# Designing a minibinder for a RES domain-containing protein

The target was a RES domain-containing protein: MADVVGWRIVKAKHAGGAFSGEGARIFAGRWNSAGVSMVYCSENLALAALEILVHCQPVAMGDRWRAFRVTWNEALMSAIDSKSLPRGWNAQPPGPASQRIGDEWVETRRSAVLAVSSVIIPLERTFLLNPKHRDFIKIKHRAAGEFALDQRLGR

The starting binder was: MNLKIDKRKFSNGGTQELVIDYAIEQLRNASSKEEAFEVAKYIGKTFNNDQLREHLKKKVEEIYA

The two are predicted to dock like this:
């Protein structure tokens, strides 16, 4: 079984809690309702940066960001085929179609990681990590560096 | 209260910490602890989000301790 690599970017000041799932518990995301802990990762680092850009323009340009390289054994991961996604999964703002999927996956503890389509680049994946799954401890992560976003991205 | 929330800054998608940071900033901008509690309640109502409201109320206690 091969290892899978994902990426998570947070503000540097939030690095200590990057894998707690508290942000998602407090405020709903595409794949979770408020009250549900979840950690969002992207298939590659550039996709993770695009997530920041689509959701925090124009304010993000002055912030310091921390990247984490995240790895897990492929056996810990299940996936939803993009063809199986319900109508409305890609709504903006996110709605119940995608949120119910993530909430149910967390509640049932079906897997430690769930691969879903990225709404930004549907040919790539978002990885959802369940901090309440017994195998969450097997997901490894390490800081990969800090950076600021290039100011030309805030034009 | 004259607080206006730009909901575009509250787009969901895996950057929930940024939304929470913006909300906490509004608490620090309040003129008093009482106003900060009103801000917390207003933001929670605006997003129909009890988890956010309760989190912000705890932050008011921390900020104005």

All structures and binding effects described here were predicted by computation, and none was measured in a laboratory.

## The binder's loop and first helix

The first mutant combined Phe10Asn and Leu18Gln, and according to the structural model, binding fell sharply. In the parent, Phe10 rested on the target's Phe27, and Leu18 lay against its Lys11, Cys56 and Trp65. The mutant could not be placed reliably. Trading hydrophobic side chains for polar amides probably cost useful packing, though either edit could have been responsible.

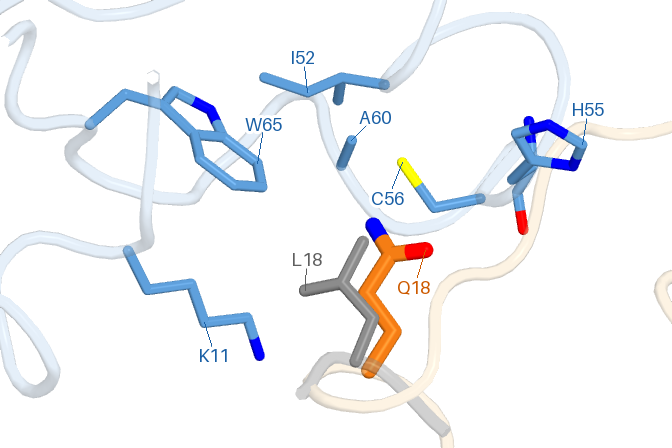
Leu18Gln is overlaid on the parent's pose, with the old side chain gray, the new one orange, and target residues including Lys11, Cys56 and Trp65 blue. Dashes in these pictures mark polar contacts in a single prediction; the text follows the consensus of the predictions, so the two can differ.

Swapping in Gln16Met and Glu17Asp left a much weaker predicted binder. The parent's Gln16 had hydrogen-bonded to the target's Asn32 and Phe27 backbone, while Glu17 formed a salt bridge with target Arg8. Methionine lacks the amide and aspartate has less reach, but without a dependable pose, those explanations remained guesses.

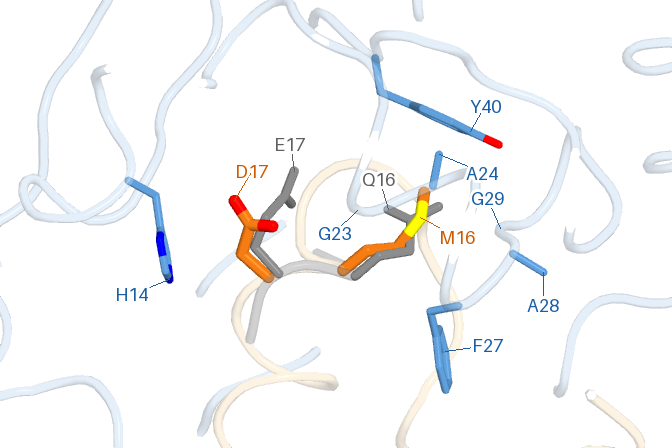
Gln16Met and Glu17Asp are shown with target His14, Gly23, Ala24 and Phe27.

For Asn12Gly, the direction of predicted binding was upward. The asparagine had only grazed the target, whereas the glycine made a main-chain hydrogen bond with the backbone of target Arg30. Binder Gln16 also traded its earlier hydrogen bonds for one to the target's Ala28 backbone. Glycine's flexibility plausibly let the loop settle closer. This mutant became the parent.

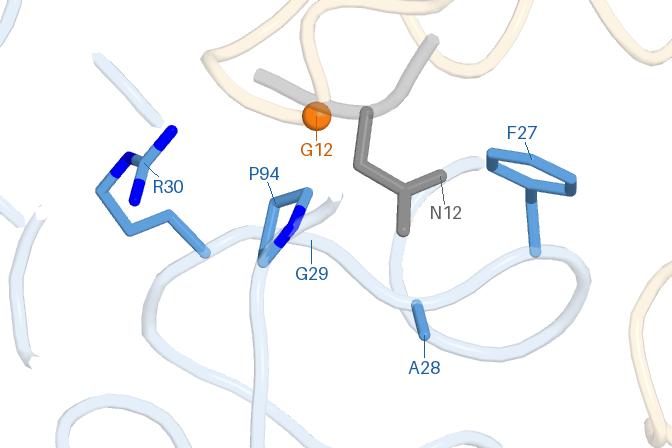
Asn12Gly is shown with target Phe27, Gly29, Arg30 and Pro94.

In the model, Leu18Phe decreased binding. This first-helix position kept its contacts with target Lys11 and Trp65 but exchanged target His55 for Cys56, and the binder's Gly12 lost its backbone bond. Hydrophobicity alone seemed insufficient here, and the larger ring may have displaced the nearby loop.

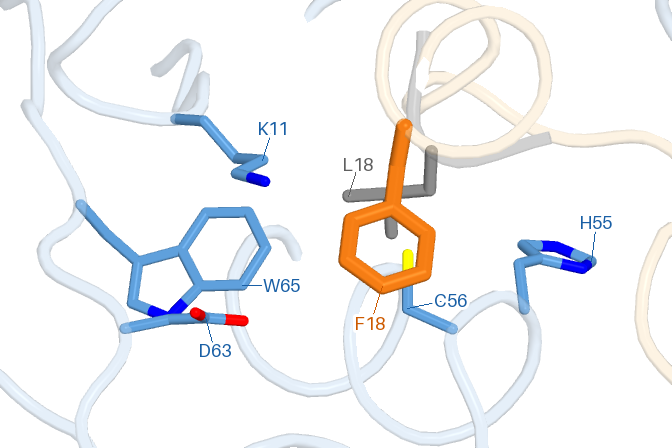
Leu18Phe is shown with target Lys11, His55, Cys56 and Trp65.

## Around the target's Ile26 and Phe27

Putting in Gln16Met with Leu52Phe gave a far weaker binder in the prediction. Met16 still lay against target Gly23, Ala24 and Phe27 and reached Tyr40, but made no hydrogen bond to Ala28. On the binder's third helix, Phe52 touched target Ile26 and Phe27 without leucine's backbone bond to Ile26, and neighboring Gln51 lost its hold on target Arg25, Ala34 and Gly35. The damage could not be assigned to either edit alone.

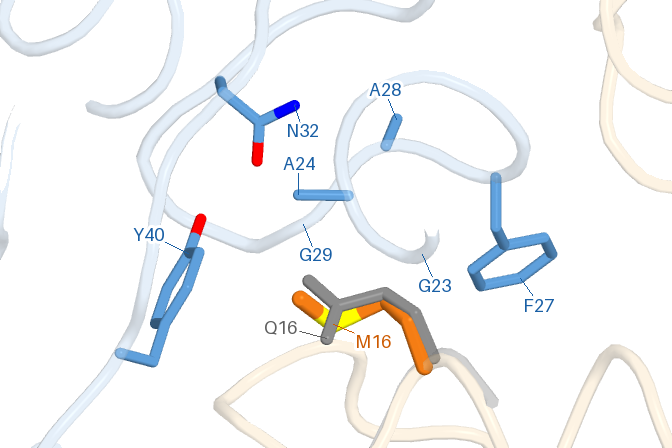
Gln16Met is shown with target Gly23, Ala24, Phe27, Ala28 and Tyr40.

With Leu52Lys, computed binding went steeply downward. Leucine had sat against the target's Phe27, and the mutant found no convincing placement. A likely reason was the cost of burying a charge at a hydrophobic contact.

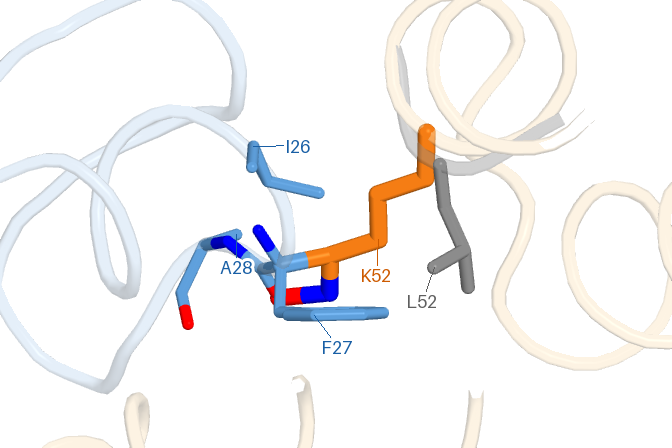
Leu52Lys is shown with target Ile26, Phe27 and Ala28.

One position earlier, Gln51Val increased binding, according to the model. Glutamine had hydrogen-bonded to target Arg25 and touched Ile26, Ala34 and Gly35, while valine kept only Ile26 and Ala34. How could giving up a hydrogen bond help? Exposed bonds compete with water and often contribute little, so a compact nonpolar group may have suited this patch better. The edit joined Asn12Gly in the parent.

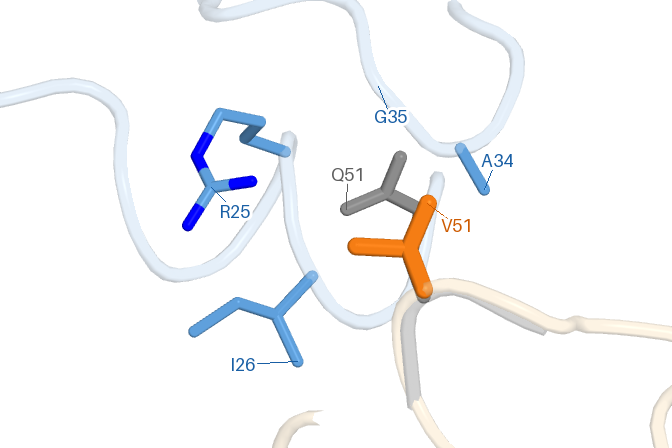
Gln51Val is shown with target Arg25, Ile26, Ala34 and Gly35.

Introducing His55Arg on the binder's third helix weakened predicted binding. Both side chains leaned on target Ile26, so the local contact explained little. Farther away, the binder's Lys9 and Phe10 let go of target Cys56 and Gln57, respectively.

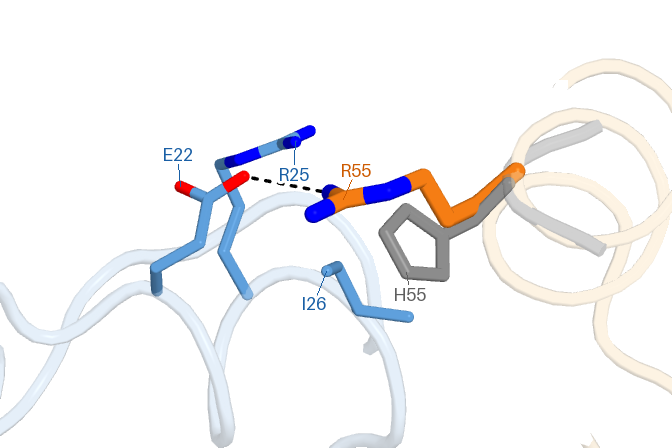
The binder's His55Arg is shown with target Glu22, Arg25 and Ile26.

## The binder's loops

For Phe10Ile, the prediction for binding pointed downward. In this parent, Phe10 touched target His55 and Gln57, and its backbone bonded to Gln92. Isoleucine touched target Phe27 instead, and the loop lost its backbone bonds to target Cys56 and Arg30 while gaining one to His55. A side chain branched so near the backbone may have reshaped the loop.

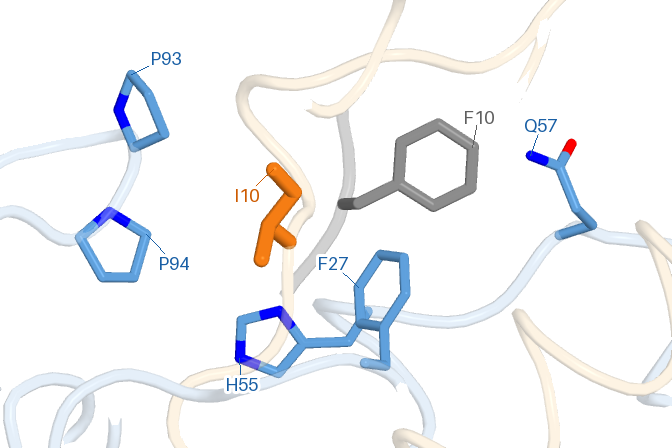
Phe10Ile is shown with target Phe27, His55 and Gln57.

The model indicated that Asn49Trp, in the loop before the third helix, reduced binding. Asparagine had hydrogen-bonded to the target backbone at Ile26 and Phe27. Tryptophan replaced those bonds with packing against Phe27, Ala28 and Ala34, and binder Gln16 lost its bond to Ala28. The added bulk apparently could not substitute for a small, well-placed amide.

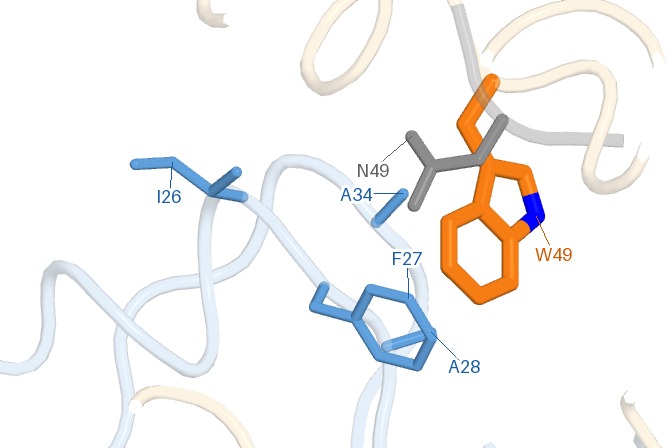
Asn49Trp is shown with target Ile26, Phe27, Ala28 and Ala34.

## Along the first helix and the adjoining loop

Swapping in Gln16Ile made for a much weaker predicted binder. Isoleucine preserved the packing against target Gly23, Ala24 and Phe27, but its side chain could not bond to the Ala28 backbone. The link between binder Gly12 and target Arg30 also disappeared. Both shape and polarity may have mattered.

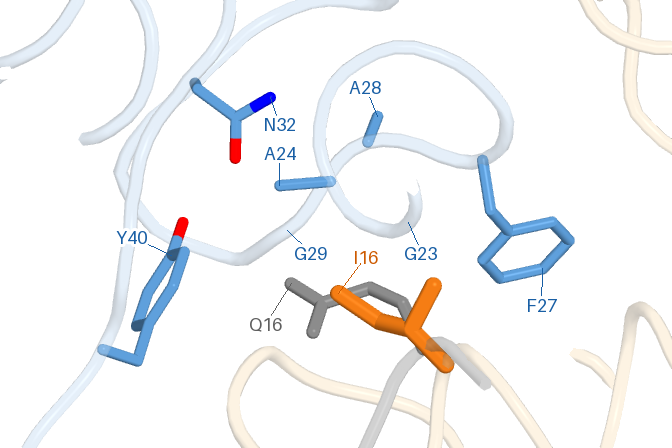
Gln16Ile is shown with target Gly23, Ala24, Phe27 and Ala28.

For Gln16Arg, the computed direction of binding was sharply downward. Yet arginine kept the bond to target Ala28 and added one to Tyr40. Meanwhile, binder Lys9 came away from target Cys56, and Phe10 from target His55. Hydrogen bonding alone was therefore not enough, and the site seemed to prefer glutamine's particular size and neutral amide.

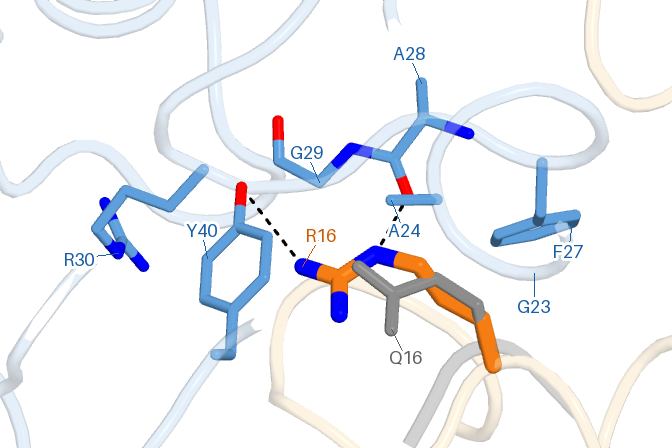
Gln16Arg is shown with target Phe27, Ala28, Arg30 and Tyr40.

According to the structural model, Leu18Arg lowered binding. Arginine stayed against target Trp65 and bonded to the backbones of Ile52 and Pro58, but gave up leucine's contacts with target Lys11 and His55. The new polar bonds presumably failed to repay the lost packing.

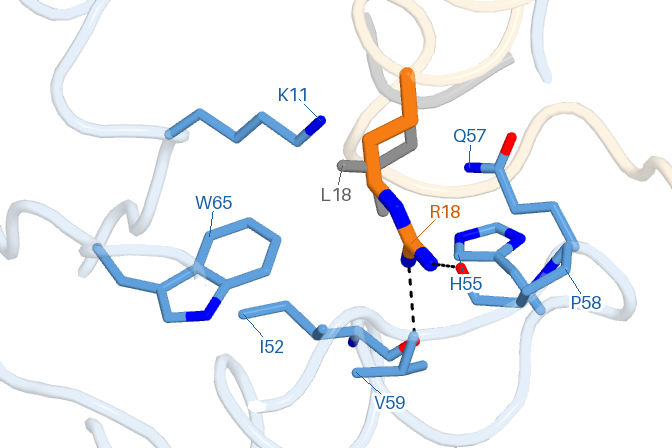
Leu18Arg is shown with target Lys11, Ile52, Pro58 and Trp65.

Bringing Leu18Glu and His55Asn into the binder together left it weaker in the prediction. Glu18 bonded to the target's Lys11 backbone and touched Lys11, Cys56 and Trp65, while Asn55 remained on target Ile26. Binder Lys9 again lost its link to Cys56. The result fitted a preference for leucine at position 18, although the two edits were not separated.

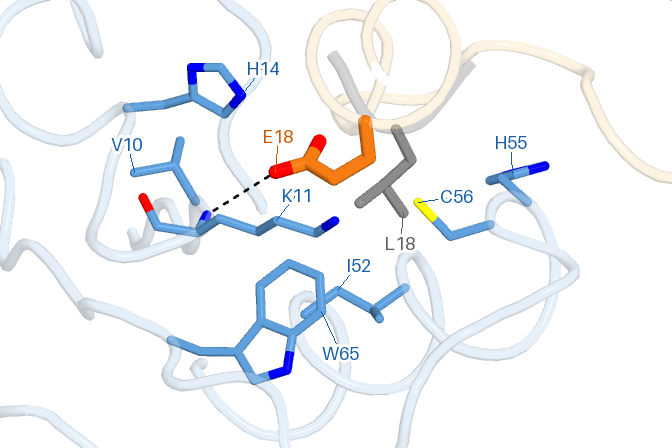
Leu18Glu is shown with target Lys11, Cys56 and Trp65.

For Tyr22Asn, predicted binding showed essentially no movement. Tyrosine had touched target Gln57, whereas asparagine found no lasting partner, and binder Phe10 shifted toward target Phe27, Gly29 and Pro94. The tyrosine contact appeared dispensable, or the loop's shift made up for it. The parent stayed as it was.

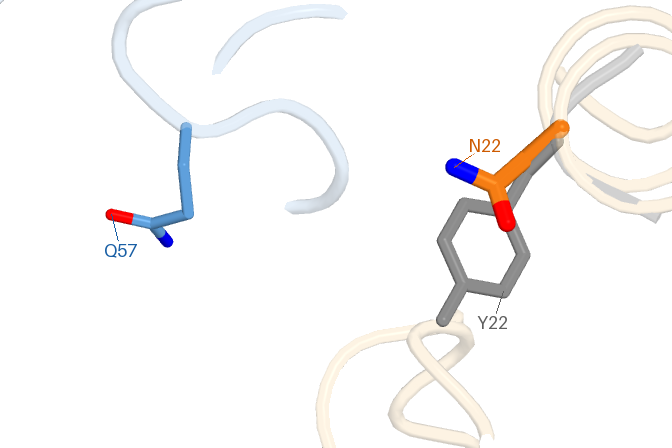
Tyr22Asn is shown with target Gln57.

In the model, Val19Ser with Tyr22Trp increased binding greatly. Ser19 lay against target Phe27, as valine had, and Trp22 lost tyrosine's contact with Gln57 without finding a steady replacement. In the binder's loop, Phe10 moved from target His55 to Phe27, and the Gly14 backbone gained a bond to target Arg8. The edited residues' own contacts did not explain the gain, which may have come through the loop, and neither edit could be credited alone. Both were carried into the parent.

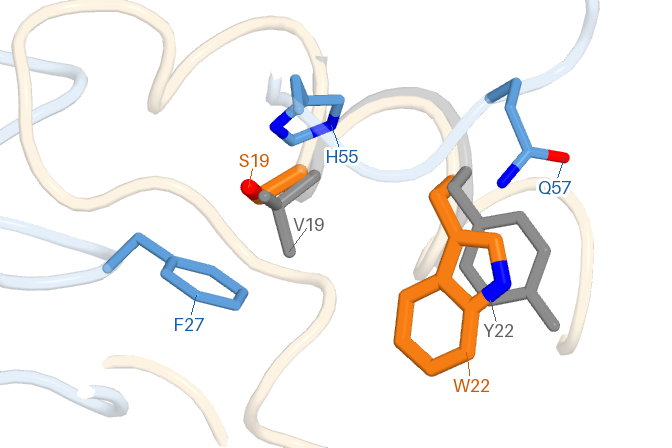
Val19Ser and Tyr22Trp are shown with target Phe27, His55 and Gln57.

Swapping in Lys9Met left a binder predicted to be about equally good. Both residues touched target Cys56 and made the same backbone-to-backbone bond with it, suggesting that this loop position worked largely through its main chain. The parent kept lysine.

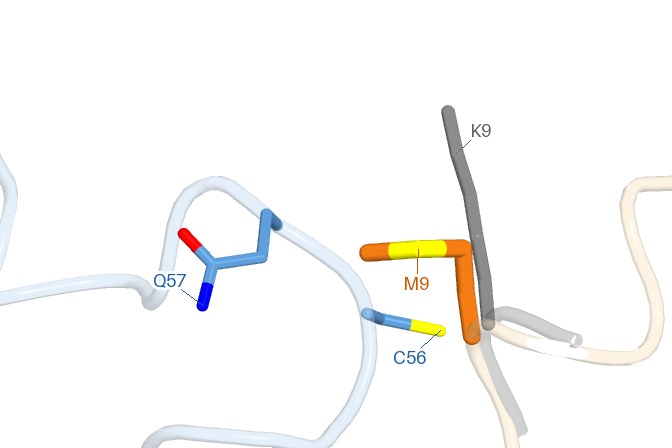
Lys9Met is shown with target Cys56 and Gln57.

With Glu17Gln, computed binding stayed roughly level. Glutamine still touched target His14 but lost the salt bridge to target Arg8 and the contact with Gly23. That charge pair seemed to add little overall, and the edit was not kept.

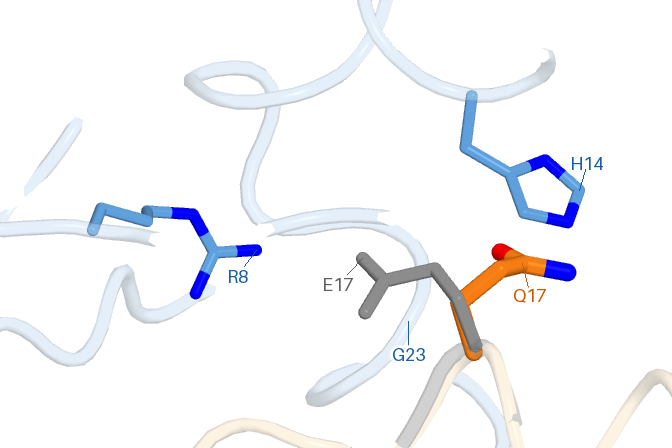
Glu17Gln is shown with target Arg8, His14 and Gly23.

## The whole interface

The best design carried Asn12Gly, Val19Ser, Tyr22Trp and Gln51Val. It was predicted to bind far better than the start, with a confidently modelled interface.

Its sequence was: MNLKIDKRKFSGGGTQELSIDWAIEQLRNASSKEEAFEVAKYIGKTFNNDVLREHLKKKVEEIYA

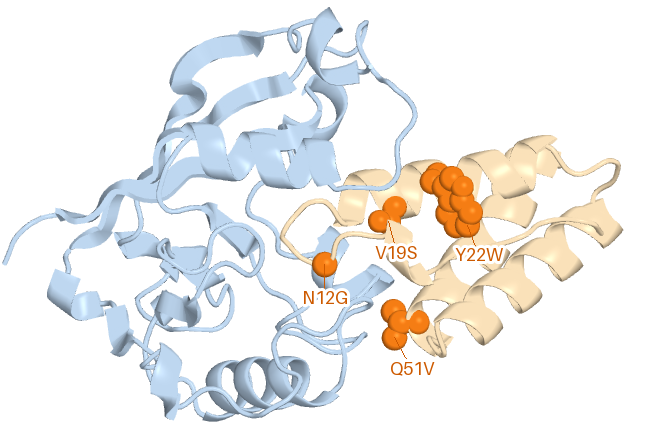
The final complex is shown with the target pale blue, the binder pale orange and the side chains that differ from the start as orange spheres.

So what did this target want? The predictions favored a binder that surrounded the target's Ile26 and Phe27, using Phe10, Ile20, Phe47, Leu52 and its own His55, with a compact valine nearby at 51. They favored neutral amides at binder positions 16 and 49 to meet the target's backbone, and a medium-sized aliphatic leucine at 18 against target Lys11 and Trp65. Glycine was preferred at 12, where the loop met target Arg30, and Ser19 and Trp22 were favored as a pair.

Binder Asp21 formed salt bridges with target Lys11 and Lys13, but like Ile20 and Phe47, it was never varied. Positions 9, 17 and 22 tolerated methionine, glutamine and asparagine, respectively. The predictions argued most strongly against replacing Gln16 or putting lysine at 52. They also disfavored an aromatic ring or a charge at 18, isoleucine at 10, tryptophan at 49 and arginine at 55, even where the mutant gained new contacts.